The target is FliL, a protein associated with the bacterial flagellar motor, here from Chromobacteriaceae. The site lies along one of its helices, with a loop at one end and a strand alongside, and mixes small hydrophobic side chains with charged ones.

Here is the target sequence, which may cover just one domain: MQQKPKKKHEGPPIFEKMDTFVVNLAGNDGSLLQIDMQAELGDEEAKKKFADYAPKVRSAVILLLSSKTAAEVSTAEGKVKLKAQVKQIINEAMDAGEEPVVESVLFTSFIIQKQ

And here is the starting design, a 64-residue minibinder: SREYSEEEYRRAFRDFARDLGVKNIEKDKVYLLPDGELEIEYDPKAIDGTQEELKAVIRERLAQ

In silico complex, binder last:
């Protein structure tokens, strides 16, 4: 039996909460996704840029979420894949270049509601 | 979820990482602890997911 050593992270991260998203999922089955997420940012400059680009970021995320079916995002694997896509789309909307402005995305609520 | 070997969990994680296109996944990154809990050592810059989310993914794959 092995036990993995614990790792420590430097400095506290900056998390910015995004307003709740509620979107109609693809597949025309009436399913809704209600999702809360936070963006992890590296410093105050990143935080300012994130705030400045908020409408463009929100628009990009809505389009991405609305393209998914309930089946695609119902599984643990689907959620991890979606997280990566959200991070990518946000950074692209912010013109982040090679260094991401948003370093990670956390889903803090993830509800699929069939109507 | 606690009924698989460490090697089976490690294989499931490697298969998932490979499906994502992650490179350099040859290192052993999954440990099965004495009480049946898992520990995953991974590069968070290479895989977007928390420890708990990744554990859920590999258990999900093995249960199918």
């Amino acid at each position: 039996m092995q036990q993995k050593p614990k790792k420590k992270h430097e400095g506290p991260p900056i998390f910015e909460k995004m307003d709740t998203f509620v979107v109609n999922l693809a597949g025309n089955d009436g399913s809704l996704l209600q999702i809360d997420m936070q963006a992890e940012l590296g410093d105050e400059e990143a935080k300012k840029k994130f705030a400045d680009y908020a409408p463009k970021v929100r628009s990009a995320v809505i389009l991405l979420l609305s393209s998914k079916t309930a089946a695609e995002v119902s599984t643990a694997e689907g959620k991890v894949k979606l997280k990566a896509q959200v991070k990518q789309i946000i950074n692209e909307a912010m013109d982040a270049g090679e260094e991401p402005v948003v370093e990670s995305v956390l889903f803090t609520s993830f509800i699929i509601q069939k109507q | 979820s606690r009924e698989y070997s460490e090697e089976e969990y490690r294989r499931a994680f490697r298969d998932f990482a490979r499906d994502l296109g992650v490179k350099n996944i040859e290192k052993d990154k999954v440990y099965l602890l004495p009480d049946g809990e898992l520990e995953i050592e991974y590069d968070p810059k290479a895989i977007d997911g928390t420890q708990e989310e990744l554990k859920a993914v590999i258990r999900e794959r093995l249960a199918q």

All the structures and binding effects we discuss come from computer prediction, and none from measurement in a laboratory.

At the start, the binder's first helix lays Phe16 against the target's Glu77 and Val80, and Leu20 against Lys81. From its second helix, Val57 rests on the target's Ala76, Glu77 and Val80, while Glu60 meets Thr75 and Ala76. The binder's Asp48, Glu53 and Arg61 form salt bridges with the target's Lys87, Lys83 and Glu77, respectively.

Each substitution changes the binder, and we compare each design with its parent, the best design so far.

## Design 1: Position 16

We begin with Phe16→His, and predicted affinity falls sharply. Phenylalanine covers the target's Val80 and the side of Glu77, whereas with histidine no reliable complex emerges. Histidine keeps a flat ring but is smaller and more polar, so it probably makes a poorer cover for this patch.

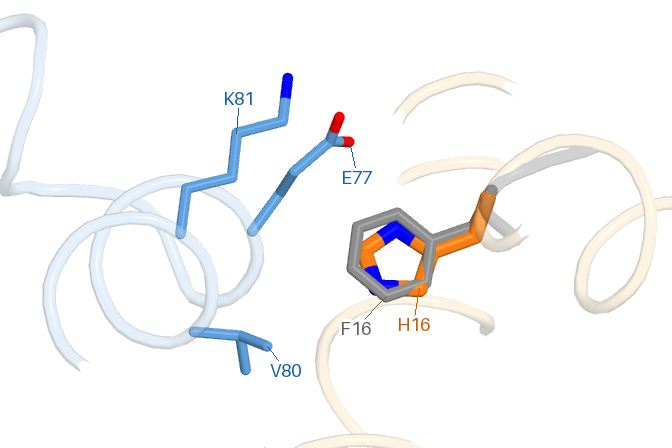
Phe16→His is overlaid on the parent's pose near the target's Glu77, Val80 and Lys81, with the old side chain gray, the new one orange and target residues blue. In every panel, a dashed line is a polar contact in that particular model; the discussion ignores those that don't recur across predictions.

## Design 2: Positions 16, 41 and 60

Together, Phe16→Leu, Glu41→Arg and Glu60→Arg are computed to be strongly unfavorable. The binder has no dependable placement. Its Glu41 has no regular target contact in the parent, but Glu60 accepts hydrogen bonds from the backbone of the target's Ala76 and Glu77. Arginine cannot play that part, and leucine removes the ring at 16, so either could be responsible.

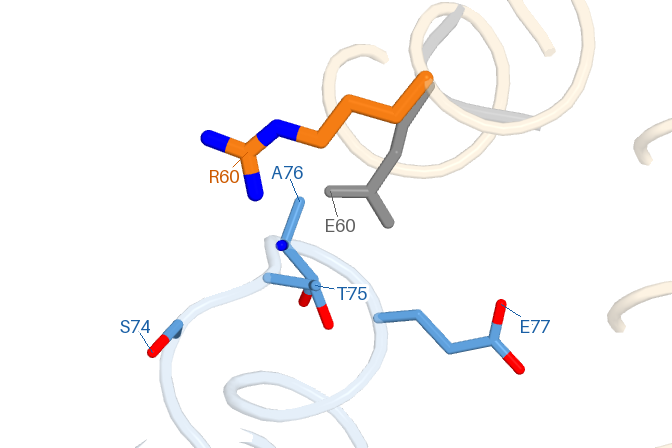
Glu60→Arg is overlaid on the parent's pose beside the target's Thr75, Ala76 and Glu77.

## Design 3: Position 49

With Gly49→Glu, predicted affinity falls steeply. The glycine sits in a binder loop and just grazes the target's Lys83. We might expect glutamate to pair with that lysine, yet the binder's position becomes uncertain. A long, charged side chain may not fit here, especially next to the binder's acidic Asp48.

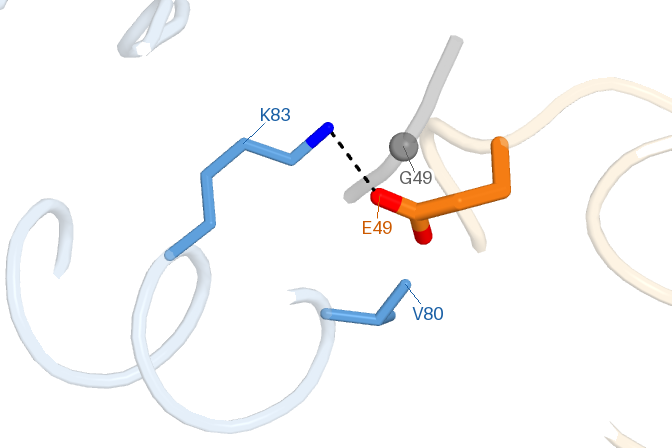
Gly49→Glu is shown with the target's Val80 and Lys83.

## Design 4: Position 49

Gly49→Ala leaves predicted affinity essentially unchanged. The new methyl group reaches the target's Val80, while the binder's Asp48 loses its contact with Ala84 and its salt bridge to Lys87. Gain and loss may cancel, and we keep the starting design as the parent.

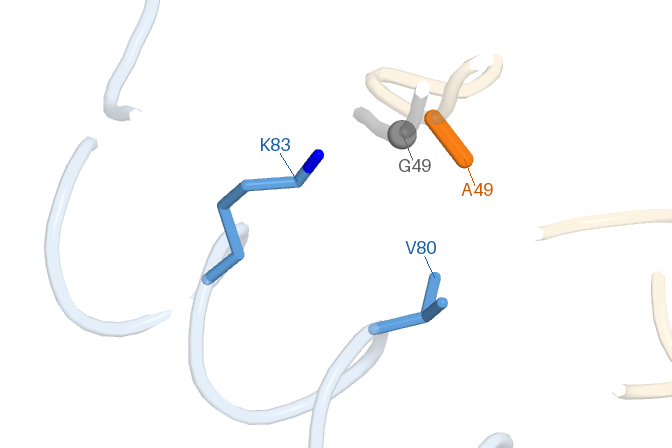
Gly49→Ala is shown with the target's Val80 and Lys83.

## Design 5: Position 16

Phe16→Gln is computed to be highly unfavorable. Where the ring lay on the target's Glu77 and Val80, we now have a flexible, polar amide, and no convincing bound arrangement. As with histidine, the loss of a broad hydrophobic face is a likely cause.

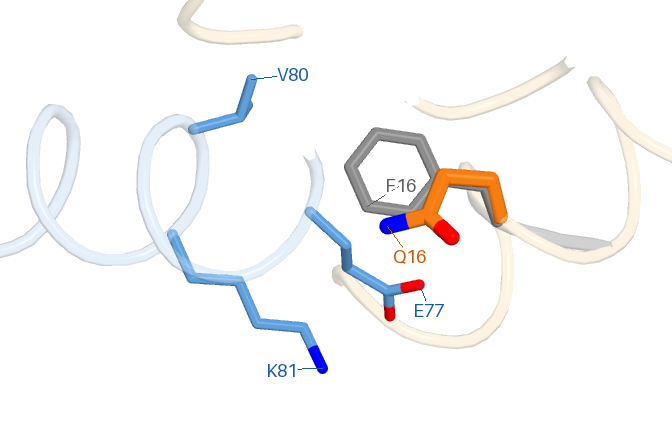
Phe16→Gln is overlaid on the parent's pose near the target's Glu77, Val80 and Lys81.

## Design 6: Positions 20, 49 and 54

Next come Leu20→Phe, Gly49→Ala and Leu54→Phe, and predicted affinity falls. The binder shifts, and its Phe20 spreads from the target's Lys81 onto Val80 and Ala84. Ala49 only brushes the target, and Phe54 loses leucine's faint touch on Val80. The binder's Asp48 gains a backbone hydrogen bond to the target's Lys83 but lets go of Ala84 and Lys87. These mixed changes do not single out a cause.

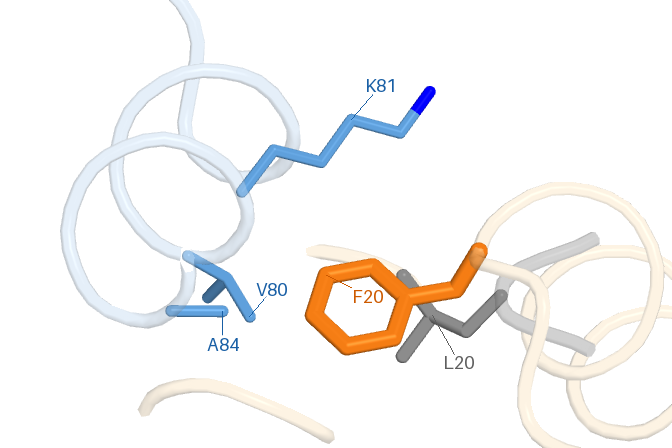
Leu20→Phe is shown with the target's Val80, Lys81 and Ala84.

## Design 7: Positions 39, 60 and 61

Combining Glu39→Gln, Glu60→Trp and Arg61→His makes predicted affinity fall a long way. No trustworthy complex remains. The binder's Glu39 is outside the parent's interface, so suspicion rests on the second helix. Tryptophan cannot reproduce Glu60's hydrogen bonds to the target backbone, and short, mostly neutral histidine is a poor stand-in for Arg61 opposite the target's Glu77.

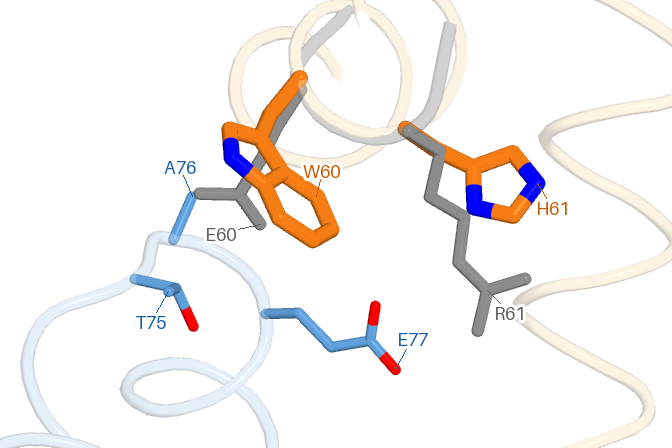
Glu60→Trp and Arg61→His are overlaid on the parent's pose by the target's Thr75, Ala76 and Glu77.

## Design 8: Positions 25, 49 and 50

The set Ile25→Thr, Gly49→Leu and Thr50→Ser is computed to be unfavorable. Position 25 stays off the target, and Ser50 gives up threonine's light touch on the target's Lys83. Leu49 reaches the target's Val80, but the binder moves, separating its Phe16 from Val80, Leu20 from Lys81 and Asp48 from Ala84. Leucine may act as a wedge, although it is not tested alone.

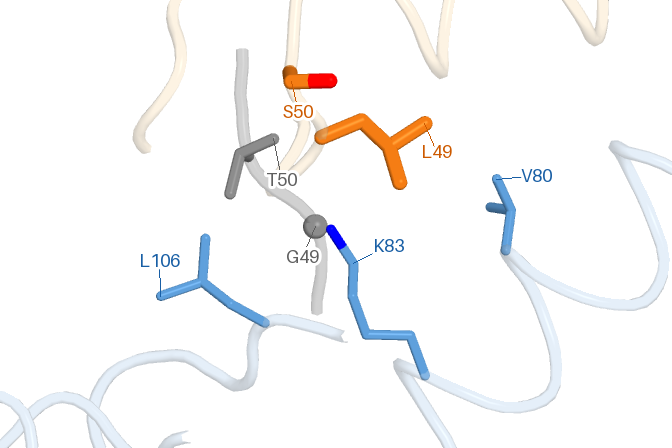
Gly49→Leu and Thr50→Ser are shown with the target's Val80, Lys83 and Leu106.

## Design 9: Position 61

Predicted affinity falls heavily with Arg61→Ser. Arginine forms a salt bridge with the target's Glu77, while serine makes no lasting contact. Notice that the binder's Asp19 and Glu60 also lie near Glu77. Arginine therefore probably does double duty, pairing with the target and offsetting a cluster of negative charge.

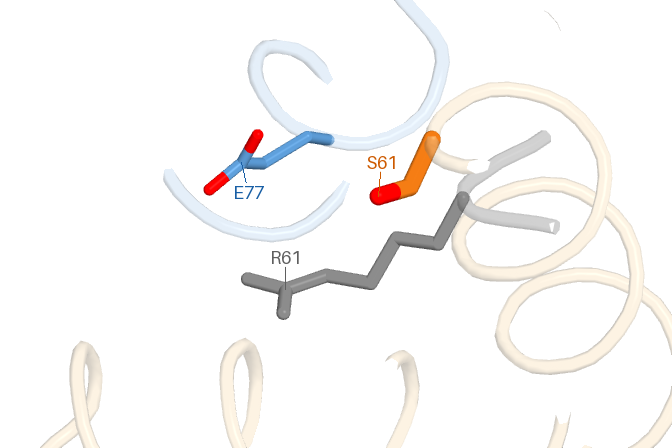
Arg61→Ser is shown with the target's Glu77.

## Design 10: Position 49

For Gly49→Tyr, the computed effect is very unfavorable. Glycine's slight contact with the target's Lys83 gives way to a complex that cannot be placed reliably. Taken with glutamate, alanine and leucine, this suggests that the loop has room for little more than a methyl group.

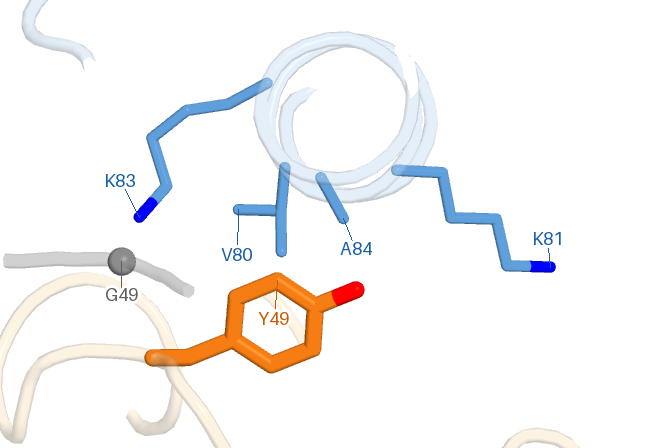
Gly49→Tyr is shown with the target's Val80, Lys81, Lys83 and Ala84.

## Design 11: Positions 20, 57 and 61

When we make Leu20→Met, Val57→Ala and Arg61→Leu, predicted affinity falls drastically. The binder finds no settled position. Methionine alters the contact with the target's Lys81, alanine offers less surface to Ala76, Glu77 and Val80, and leucine cannot form a salt bridge with Glu77. Given design 9, losing the arginine might be enough, so we learn little about the other positions.

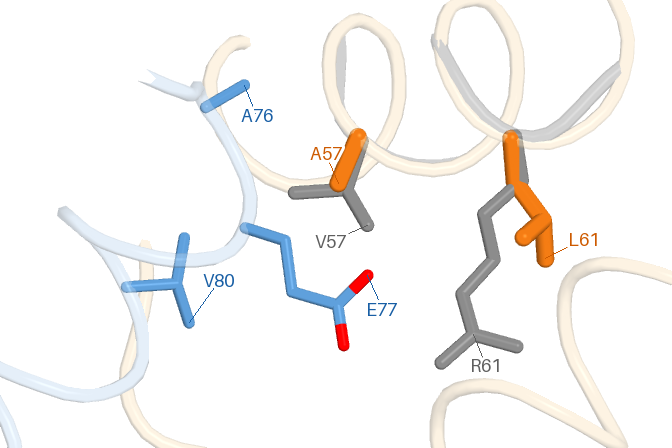
Val57→Ala and Arg61→Leu are overlaid on the parent's pose near the target's Ala76, Glu77 and Val80.

## Design 12: Positions 20, 49 and 50

Now we make Leu20→Phe, Gly49→Ala and Thr50→Ser, and predicted affinity rises. Phe20 covers the target's Val80, Lys81 and Ala84, where leucine reached only Lys81. Ala49 settles against the target's Val80, and Ser50 withdraws from Lys83. As the binder shifts, its Phe16 leaves Val80. Its Asp48 trades the target's Ala84 and Lys87 for the strand, resting on Ser104 and hydrogen bonding to the backbone of Val105.

Design 6 also has Phe20 and Ala49, so the different outcome comes from keeping Leu54, adding Ser50, or both. Broader packing and the strand contact plausibly help, but no substitution earns the credit alone. We carry all three forward in the new parent.

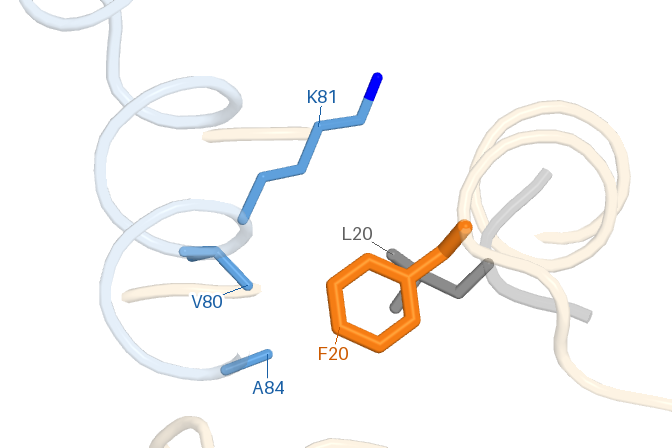
Leu20→Phe is shown with the target's Val80, Lys81 and Ala84.

## Design 13: Positions 56, 60 and 61

On this parent, Ala56→Met, Glu60→Val and Arg61→His are computed to be severely unfavorable. The bound arrangement is again unresolved. Methionine adds bulk where alanine skims the target's Ala76, valine has no side-chain oxygen for the target's backbone, and histidine probably forfeits the salt bridge to Glu77. Any of these could contribute.

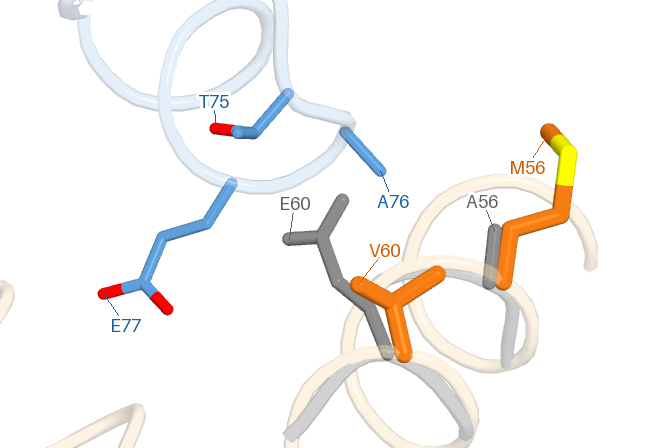
Glu60→Val and Ala56→Met are overlaid on the parent's pose beside the target's Thr75, Ala76 and Glu77.

## Design 14: Position 28

With Asp28→Tyr, predicted affinity rises. Neither residue makes a persistent target contact from this binder loop, so the contacts do not explain the gain. An effect on the binder's own fold or charge is conceivable. Tyr28 stays, and this design becomes the parent.

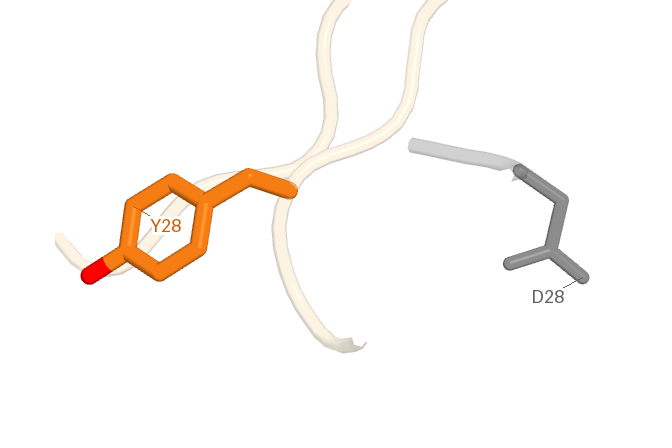
Asp28→Tyr is shown with the old binder overlaid on the new pose and no target residue close enough to draw.

## Design 15: Position 16

Phe16→Leu, this time alone, makes predicted affinity fall sharply. The parent's ring lies against the target's Glu77, which leucine hardly reaches. The binder's Phe20 moves toward Glu77 and off Ala84, and its Asp48 loses its hold on the target's Lys83 while regaining the salt bridge to Lys87. Hydrophobicity alone seems insufficient at 16, where the ring's size and shape may keep the other contacts in register.

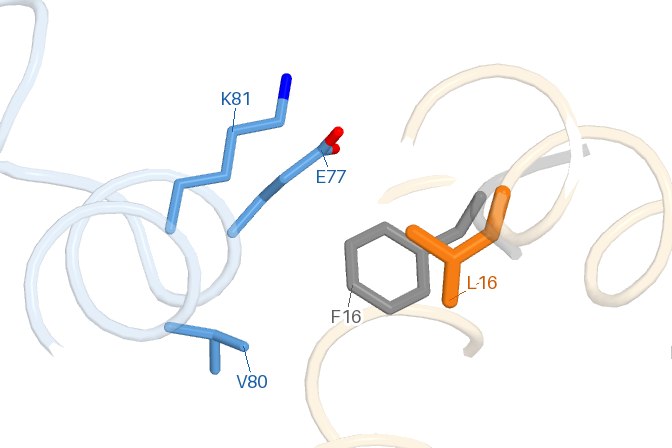
Phe16→Leu is shown with the target's Glu77, Val80 and Lys81.

## Design 16: Positions 48, 53 and 57

The combination of Asp48→Ser, Glu53→His and Val57→Thr is computed to be deeply unfavorable. No credible complex results. Serine may be too short to replace aspartate at the target's Ser104 and Val105, histidine removes the charge paired with Lys83, and threonine puts a hydroxyl into the packing against Ala76 and Glu77. We cannot separate their effects.

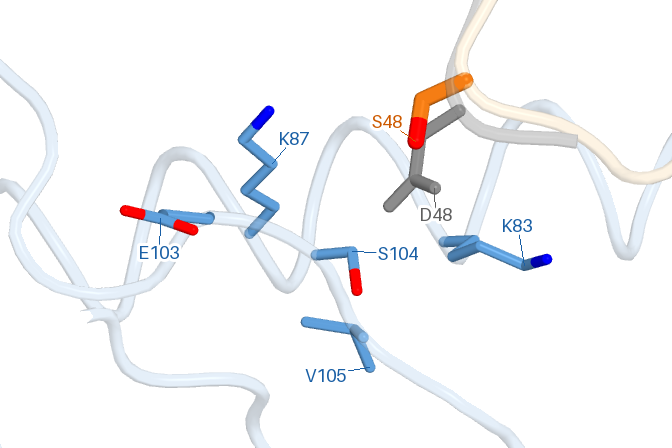
Asp48→Ser is overlaid on the parent's pose near the target's Lys83, Lys87, Ser104 and Val105.

## What this target wants

The best overall is design 14, which carries Leu20→Phe, Asp28→Tyr, Gly49→Ala and Thr50→Ser. Its predicted affinity is far above that of the start, and its interface is modelled with confidence.

Here is its sequence: SREYSEEEYRRAFRDFARDFGVKNIEKYKVYLLPDGELEIEYDPKAIDASQEELKAVIRERLAQ

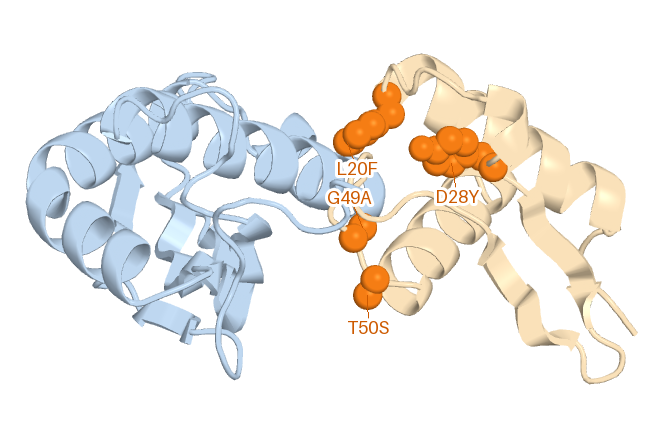
The final complex is shown with the target pale blue, the binder pale orange and the side chains that differ from the start as orange spheres.

The predictions most clearly favor phenylalanine at binder position 16 and arginine at 61, both against the target's Glu77, and a small residue at 49, beside its Val80. They also favor Phe20 over the target's Lys81 and Ala84, as part of a package with Ala49 and Ser50 that retains Leu54. Tyr28 helps the predicted affinity for reasons we cannot see at the interface.

The remaining anchors are changed only in groups, so the case for each is less direct. The predictions favor keeping the binder's hydrophobic Val57 against the target's Ala76 and Glu77, and its acidic residues at 48, 53 and 60, which meet the target's strand backbone, Lys83 and the backbone at the start of the helix, respectively.

They argue against polar or smaller side chains at binder position 16, bulk at 49, and losing the positive charge at 61. The salt bridge to the target's Lys87 appears dispensable, since the best design does without it.